The target is ketohydroxyglutarate aldolase from Cyanophyceae, and the sequence used here may be a single domain of it. The site is a face of β-strands bordered by a short helix and loops, with hydrophobic side chains lying among polar and acidic ones.

Target sequence: MAKVNLTVSVADSHLDRILDVAEGLRAAGLQVQQIMDAIGVIIGTCEAEQVGALSQVAGVAHIEKAQGFQLQPPDSPIQ

The binder is an antibody Fv, which starts as: VH: EVQLVESGGGLVQPGGSLRLSCAASEFTYGIYATSWVRQAPGKGLEWVSVIITEDRTRYADSVKGRFTISRDSSKNTLYLQMNSLRAEDTAVYYCARLDLLEGQEYWGQGTLVTVSS VL: DIQMTQPPSPLFASVGDRVTITCRASQSVSSEYAWYQQKPGKAPKLLIYKDGTLQSGVPSRFSGSGSETEFTLTISSLQPDDFATYYCQQLYRLPMTFGQGTKVEIK

Computed backbone of the complex, before any changes:
């Protein structure tokens, strides 16, 4: 099973409800590691297959995967 | 080892502008909070600004509206645009990069900004 | 703003002493805190990050404990290299404020 580390940006409309967004992300499979309330970001891990479902959670604006020191070739799939 | 190097400090008159840069020696795996922290001569540390993504930036009230943090991810360089400078902005400005996944943090050596007539 | 209050400088100690520095937050910051060491002319160095997690390369004589409003940095046996100024910082709410610093000086 492959785990991925993610930064989830919380939509402006849901910044006041970031804890609700975090609970929705947990229900969709995110293991929440940090909630940075003041900046509107949630950091966590999930199985690689679950990333798509996370983007559907109410209040999610954007999801970025952590990337490693050695970058993928330019024609690598974009997630 | 990641090294951070600040530049762009100097002497400037009140009301003037400066742009600070902070260059990282390596592009390392992680999720980063990258910050400016300043220290007035003989004083303690003061948080100034943080960036995680281009649309997730935050500022101390004392600099809000005057300072802008940004990042050039292709060069792994952090910037602080400082406008409408005041005497109380005089400080050594440090950049700091915190790996939010592993908790490892790197600091530059600082660059001095002096705002004086 | 959340104020972080540390003991006033200087804190006098001798090599071999157990040194504790307690930082008090004006309101709960959960476990969202950090401790830094700074020597004259040098950048701060992170020692402890959240939950008392020790930074890589930091000697094990340093430890962090506490939560909510009180956090303690402990140096179990002070070494000559440990004479420095120590800052706490809360990471829970903006602005991410620092304590005023506590300078540990030789007795």
């Amino acid at each position: 099973m492959a785990k991925v580390n993610l930064t989830v940006s919380v939509a402006d409309s849901h910044l006041d409800r970031i804890l609700d967004v975090a609970e929705g992300l947990r229900a969709a499979g995110l293991q929440v590691q940090q909630i940075m309330d003041a900046i509107g970001v949630i950091i966590g891990t999930c199985e690689a297959e679950q990333v798509g479902a996370l983007s559907q959670v109410a209040g999610v604006a954007h999801i970025e995967k952590a990337q490693g020191f050695q970058l993928q070739p330019p024609d690598s799939p974009i997630q | 080892e990641v090294q951070l190097v600040e530049s762009g400090g100097g002497l400037v008159q009140p009301g003037g502008s400066l742009r600070l840069s902070c260059a990282a020696s390596e592009f390392t795996y992680g999720i980063y909070a990258t910050s400016w922290v300043r220290q007035a001569p003989g004083k303690g540390l003061e948080w100034v600004s943080v960036i995680i993504t281009e649309d997730r930036t935050r500022y101390a009230d004392s600099v809000k509206g005057r300072f802008t943090i940004s990042r050039d991810s292709s060069k792994n360089t952090l910037y602080l645009q400082m406008n409408s400078l005041r005497a109380e902005d005089t400080a050594v400005y440090y950049c700091a990069r915190l790996d939010l996944l592993e908790g490892q943090e790197y600091w530059g050596q600082g660059t001095l900004v002096t705002v004086s007539s | 703003d959340i104020q972080m209050t540390q003991p006033p400088s200087p804190l006098f100690a001798s090599v071999g002493d157990r040194v504790t520095i307690t930082c008090r937050a004006s309101q709960s910051v959960s476990s969202e805190y950090a401790w830094y060491q700074q020597k004259p002319g040098k950048a701060p160095k992170l020692l402890i990050y959240k939950d008392g997690t020790l930074q890589s390369g930091v000697p094990s004589r340093f430890s962090g404990s506490g939560s909510e409003t009180e956090f303690t940095l402990t140096i179990s046996s002070l070494q000559p290299d440990d004479f420095a100024t120590y800052y706490c910082q809360q990471l829970y709410r903006l602005p991410m404020t620092f304590g005023q610093g506590t300078k540990v000086e030789i007795k």

All effects described here are read from the interfaces of computer-predicted structures, so neither structures nor outcomes are measured. Numbering runs sequentially along each chain and follows no antibody scheme. Binder residues are marked VH or VL, and unmarked residues belong to the target. Each mutant is made from, and compared with, the best design so far, called the reference.

## VH F27K and Y29G

What happens when two aromatic residues in CDR-H1 become lysine and glycine? The mutant scores about level with the reference, which stays. VH Tyr29 hydrogen-bonds to Asn5 and rests against Ala66 and Gly68, while VH Phe27 grazes Gly68 and Phe69. Their replacements only brush Gln67, and the backbone hydrogen bond from VH Leu100 to Gln34 also goes. These losses cost little, suggesting that neither ring is essential.

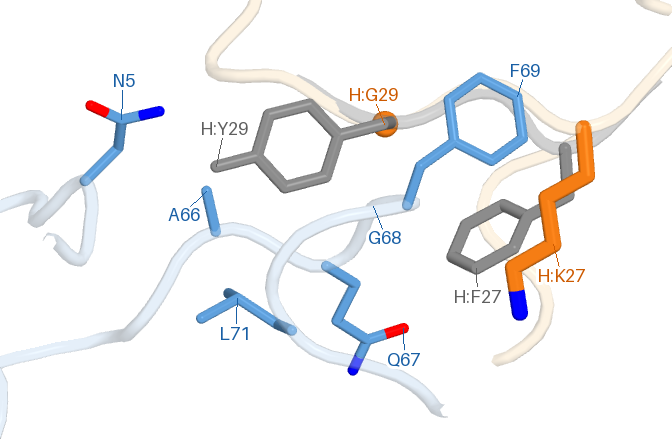
VH Y29G and F27K near target Asn5 and Ala66 to Phe69, with old side chains in gray, new ones in orange and target residues in blue. Dashes in these pictures mark polar contacts in a single prediction; only those that persist from model to model count as bonds in the text.

## VH D55R and VL R93K

How does a charge reversal in CDR-H2 fare alongside a conservative swap in CDR-L3? The pair scores above the reference, and both mutations are kept. VH Asp55 has no lasting contact, whereas the longer VH Arg55 just reaches His62. VL Arg93 skims Asp37 and Ala38, and VL Lys93 skims only Ala38. Such light contacts do not clearly explain the gain, and neither mutation can be credited alone.

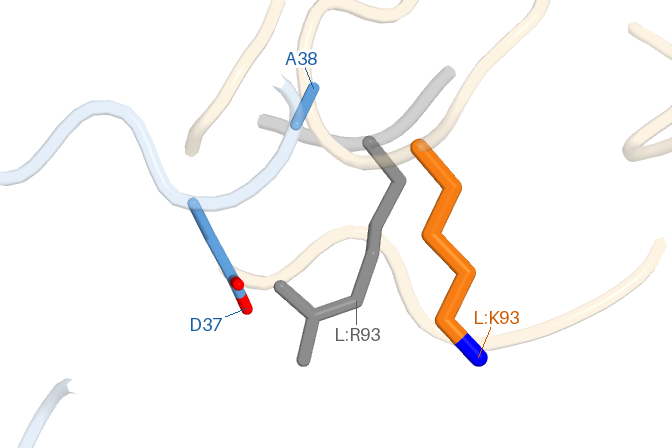
VL R93K beside target Asp37 and Ala38.

## VL Y92K

What does lysine do in place of this CDR-L3 tyrosine? It scores above the reference and is carried forward. VL Tyr92 only grazes Ala38, but VL Lys92 forms a salt bridge with Asp37 on the target's helix. A flexible, positive side chain suits this acidic partner and probably accounts for the gain. Elsewhere, VL Met96 settles against Ala38, and Glu64 trades a salt bridge with VH Arg71 for a hydrogen bond with VH Thr53.

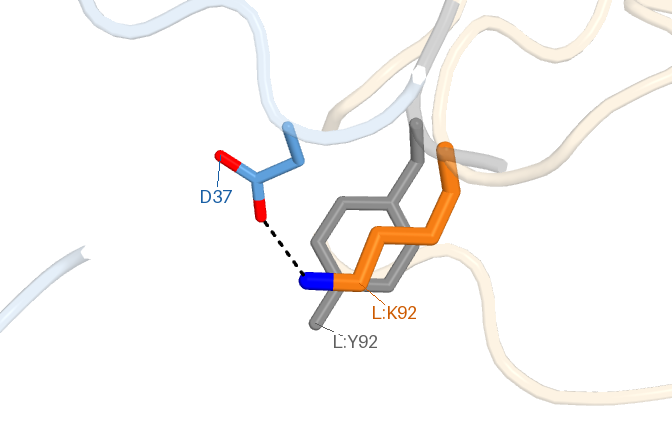
VL Y92K beside target Asp37.

## VH R55G and VL L94M

What follows from glycine in CDR-H2 and methionine in CDR-L3? This mutant scores below the reference and is dropped. In the reference, VH Arg55 now lies against His62 and hydrogen-bonds to it, contacts that glycine gives up. VL Met94 keeps the leucine's contact with Ala38 and adds Ile39. The binder also shifts, gaining hydrogen bonds to Ser9 and the Ile39 backbone while VH Tyr29 leaves Asn5 and Ala66 and VH Val50 leaves Ile39. Losing His62 is a plausible cause, but it is not isolated.

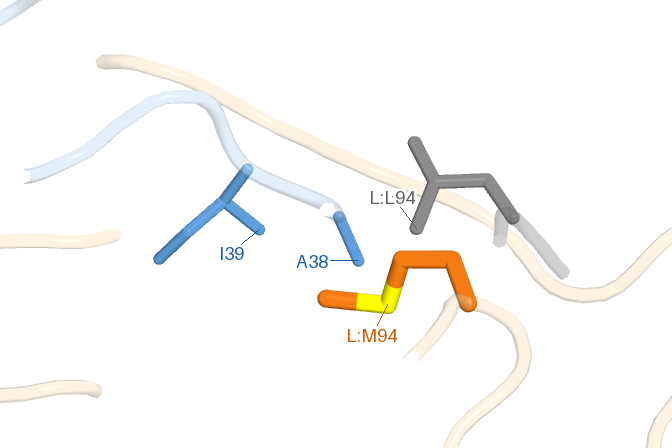
VL L94M beside target Ala38 and Ile39.

## VH L100I

What happens when a CDR-H3 leucine becomes its isomer? The mutant scores far below the reference, so leucine stays. VH Leu100 nestles against the hydrophobic Met36 and Ile43, and its backbone hydrogen-bonds to Gln34. With isoleucine, the binder cannot be placed reliably on the target. Isoleucine is similarly hydrophobic but branches closer to the backbone, so shape probably matters here, either for the fit or for the loop's conformation.

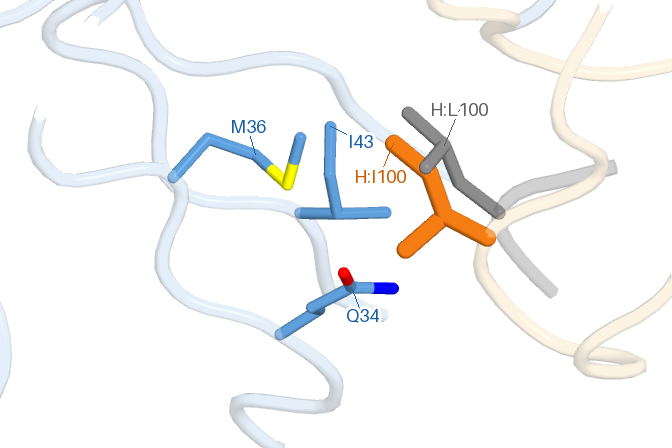
VH L100I, laid onto the earlier design's pose, with target Gln34, Met36 and Ile43.

## VH F27L and T28I

How do two aliphatic side chains fare in CDR-H1? They score on a par with the reference and are not kept. VH Phe27 lies against Gln67 and Gly68, and leucine retains only Gly68. VH Thr28 brushes Gly68 and Phe69, while isoleucine brushes Gln67 and Gly68. The hydrogen bond from VH Thr53 to Glu64 disappears. This edge of the interface appears to tolerate different hydrophobic shapes.

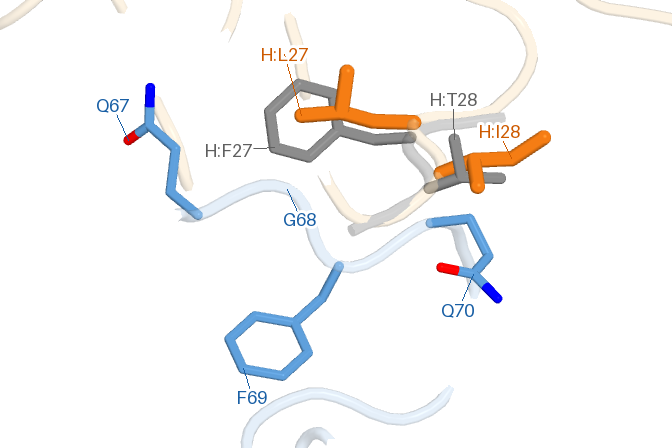
VH F27L and T28I beside target Gln67, Gly68, Phe69 and Gln70.

## VH E26T and L100E

What if CDR-H1 loses a glutamate and CDR-H3 gains one? The result scores far below the reference and is discarded. VH Glu26 makes no stable contact, whereas VH Leu100 covers Met36 and Ile43. The mutant's placement is too uncertain for new contacts to be read. A charge should be costly against that hydrophobic patch, which, together with the isoleucine result, makes VH L100E the likelier cause.

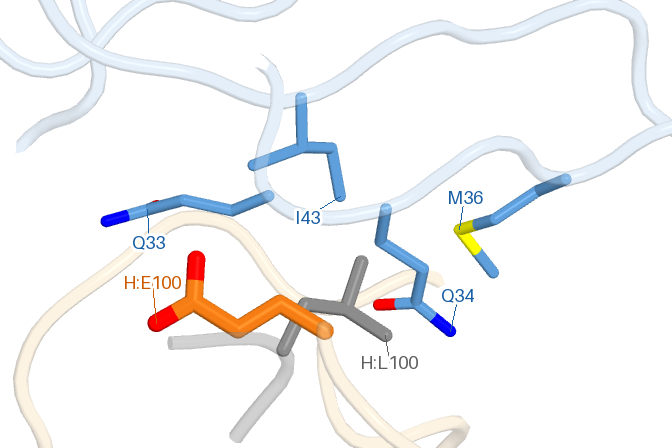
VH L100E with target Gln33, Gln34, Met36 and Ile43.

## VL S30G and K92Y

What comes of restoring the CDR-L3 tyrosine while putting glycine in CDR-L1? The combination scores below the reference, which stands. VL position 30 stays off the target with either residue. VL Tyr92 gives up the salt bridge to Asp37 and merely grazes Ala38. Hydrogen bonds to Glu64, Gln34 and the Ile35 backbone also go, although VH Arg56 gains one to the Ile39 backbone. Given the earlier gain from VL Y92K alone, the missing salt bridge is the likely explanation.

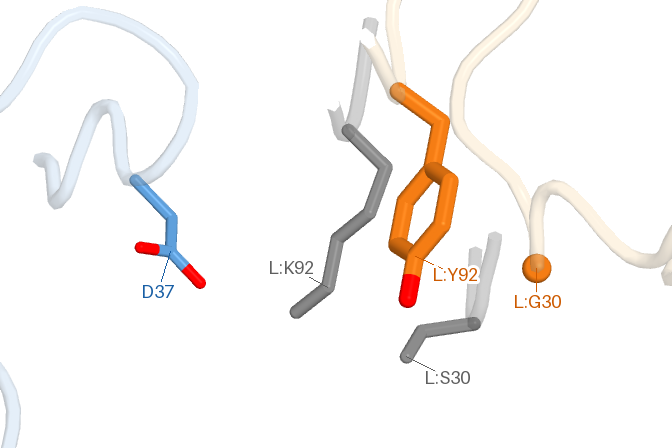
VL K92Y and S30G with target Asp37.

## VH G30E and VL L91G

What is the effect of adding a side chain in CDR-H1 and removing one in CDR-L3? This mutant scores far below the reference and is set aside. VH Gly30 lightly touches Ala66 and Gln67, as VL Leu91 does Ala38, and the mutant yields no trustworthy arrangement of the complex. Those faint contacts do not explain so large a fall. The glycine may allow a particular backbone turn, or the leucine may support neighbouring loops.

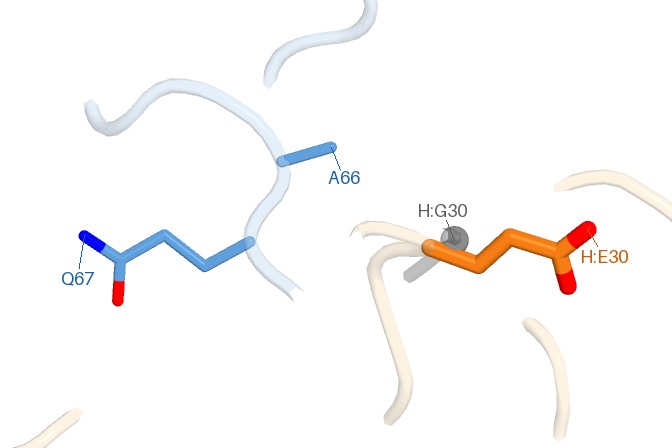
VH G30E, laid onto the earlier design's pose, with target Ala66 and Gln67.

## VH Y29E and I52V

How does glutamate in CDR-H1 combine with a smaller side chain in CDR-H2? The mutant scores above the reference and takes its place. VH Tyr29 hydrogen-bonds to Asn5 and contacts Ala66, whereas VH Glu29 lies against Gln67. VH Ile52 touches Ile39 and Val41, and valine keeps only Ile39. The contacts offer no clear reason for the gain, though glutamate may suit the polar surroundings of Gln67. Either mutation could be responsible.

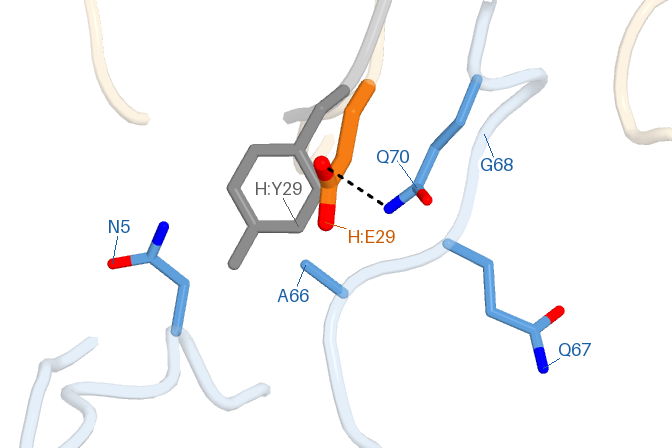
VH Y29E near target Asn5, Ala66, Gln67, Gly68 and Gln70.

## VL T53I

What does a more hydrophobic residue do in CDR-L2? It scores about the same as the reference, so threonine remains. Neither side chain holds a contact with the target, which presumably leaves the added hydrophobic surface with nothing to cover.

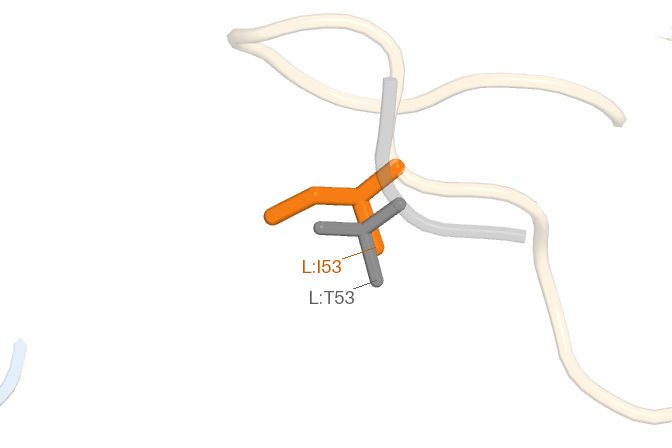
VL T53I, with no target residue close enough to be drawn.

## VH F27N and VL L91S

What happens when hydrophobic residues in CDR-H1 and CDR-L3 turn small and polar? Together they score below the reference, and neither is kept. VH Phe27 rests on Gly68 and Phe69, while asparagine hardly reaches Phe69. VL Ser91 grazes Ala38 just as leucine does, but VL Met96 loses its contact with Ala38 and VL Tyr49 its hydrogen bond to Gln34. Poorer packing around either mutation could explain the drop.

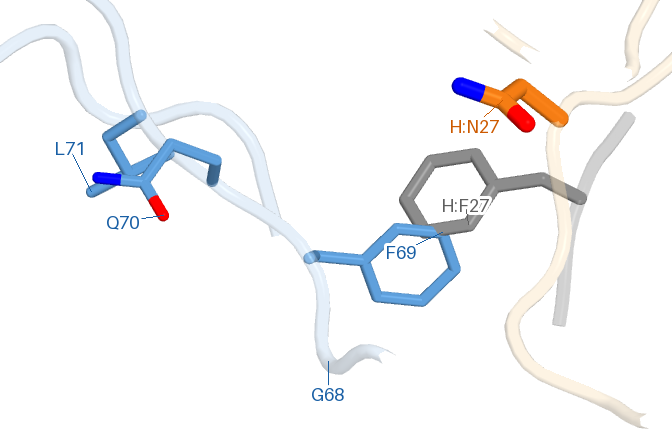
VH F27N beside target Gly68, Phe69, Gln70 and Leu71.

## VH G30E and VL L94F

How does VH G30E fare when paired with an aromatic residue in CDR-L3? The mutant scores far below the reference and is dropped. VH Glu30 loses the glycine's light touch on Ala66 and Gln67, while VL Phe94 extends the leucine's Ala38 contact to Ile39. CDR-H2 gains contacts with Val41 and the Ile39 backbone but loses packing against Glu64. Both mutants carrying VH G30E fall steeply, which casts suspicion on it, although it is not tested alone and the bulky phenylalanine may contribute.

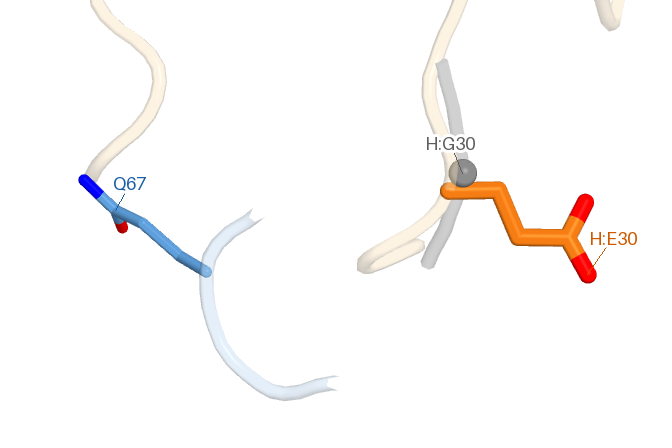
VH G30E beside target Gln67.

## VH G103L and VL L94V

What results from enlarging a CDR-H3 residue and trimming one in CDR-L3? This pair scores above the reference, and both mutations are carried forward. VH Gly103 has no stable contact, and leucine just reaches Gln34. VL Val94 sits against Ala38 as leucine does. VH Arg58 gains a hydrogen bond to the Ala38 backbone, while VH Leu100 and VL Tyr49 lose theirs to Gln34. The smaller valine may give VH Arg58 room to approach the helix, but the two mutations cannot be separated.

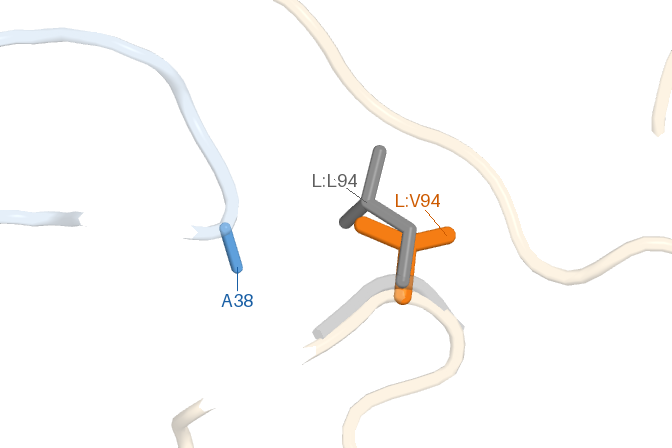
VL L94V beside target Ala38.

## VL K92Y and K93R

What if both CDR-L3 lysines revert to their starting residues? The mutant scores roughly even with the reference, which is retained. VL Tyr92 still lies against Asp37 but cannot form the lysine's salt bridge. VL Arg93 takes over that bridge, replacing a lysine that only skims Ala38. This suggests that either position can supply the charge, though context matters, since the same arginine only grazes Asp37 in the starting design.

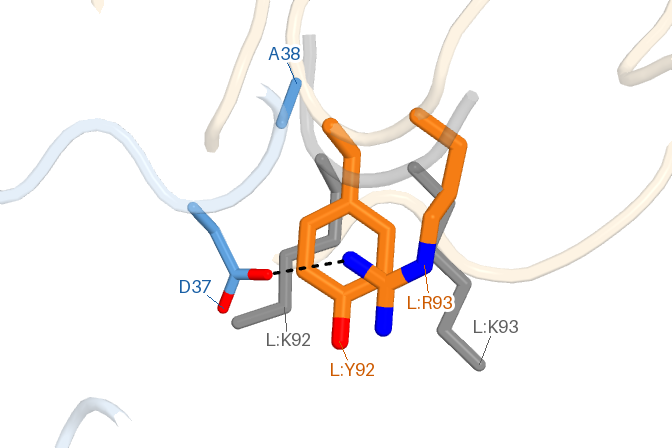
VL K92Y and K93R beside target Asp37 and Ala38.

## VH T34N and VL T53I

What comes of replacing threonines in CDR-H1 and CDR-L2? The mutant scores neither clearly above nor below the reference, and both threonines stay. Neither position engages the target before or after mutation, which probably explains why so little changes.

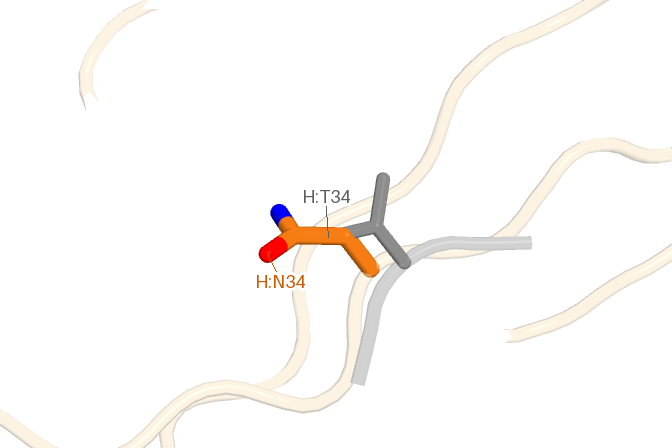
VH T34N, with no target residue close enough to be drawn.

## The final design

The best design overall is the reference established by VH G103L and VL L94V. It carries VH Y29E, I52V, D55R and G103L with VL Y92K, R93K and L94V. It scores far above the starting design, and its interface is predicted with confidence.

Final sequence: VH: EVQLVESGGGLVQPGGSLRLSCAASEFTEGIYATSWVRQAPGKGLEWVSVIVTERRTRYADSVKGRFTISRDSSKNTLYLQMNSLRAEDTAVYYCARLDLLELQEYWGQGTLVTVSS VL: DIQMTQPPSPLFASVGDRVTITCRASQSVSSEYAWYQQKPGKAPKLLIYKDGTLQSGVPSRFSGSGSETEFTLTISSLQPDDFATYYCQQLKKVPMTFGQGTKVEIK

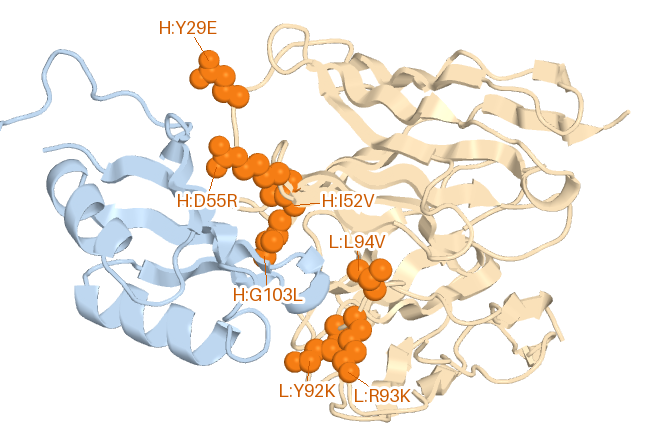
The whole final complex, with the target in pale blue, the binder in pale orange and side chains that differ from the start as orange spheres.

## What this target wants

The predictions favor well-fitted hydrophobic contacts flanked by positive side chains. The clearest preferences are leucine at VH 100, against Met36 and Ile43, and a positive residue that reaches Asp37, either VL Lys92 or, in a suitable setting, VL Arg93. Paired mutations give weaker support to VH Arg55 against His62 and a compact VL Val94 against Ala38.

Other contacts in the final model are not tested individually. VH Ile31 lies against Asn5, Leu6, Ile43 and Ala66, VH Val50 and VH Val52 cover Ile39, and VL Met96 meets Ala38. Basic side chains also hydrogen-bond to the target's backbone: VH Arg56 to Val10 and Gly40, VH Arg58 to Ala38 and Ile39, and VL Lys50 to Ile35.

The predictions argue against isoleucine at VH 100. With the caution due to paired mutations, they also disfavor glutamate at VH 100 or VH 30, glycine at VH 55, asparagine at VH 27, very small residues at VL 91, and methionine or phenylalanine at VL 94. The substitutions tried at VH 34 and VL 53, which lie off the interface, make little predicted difference.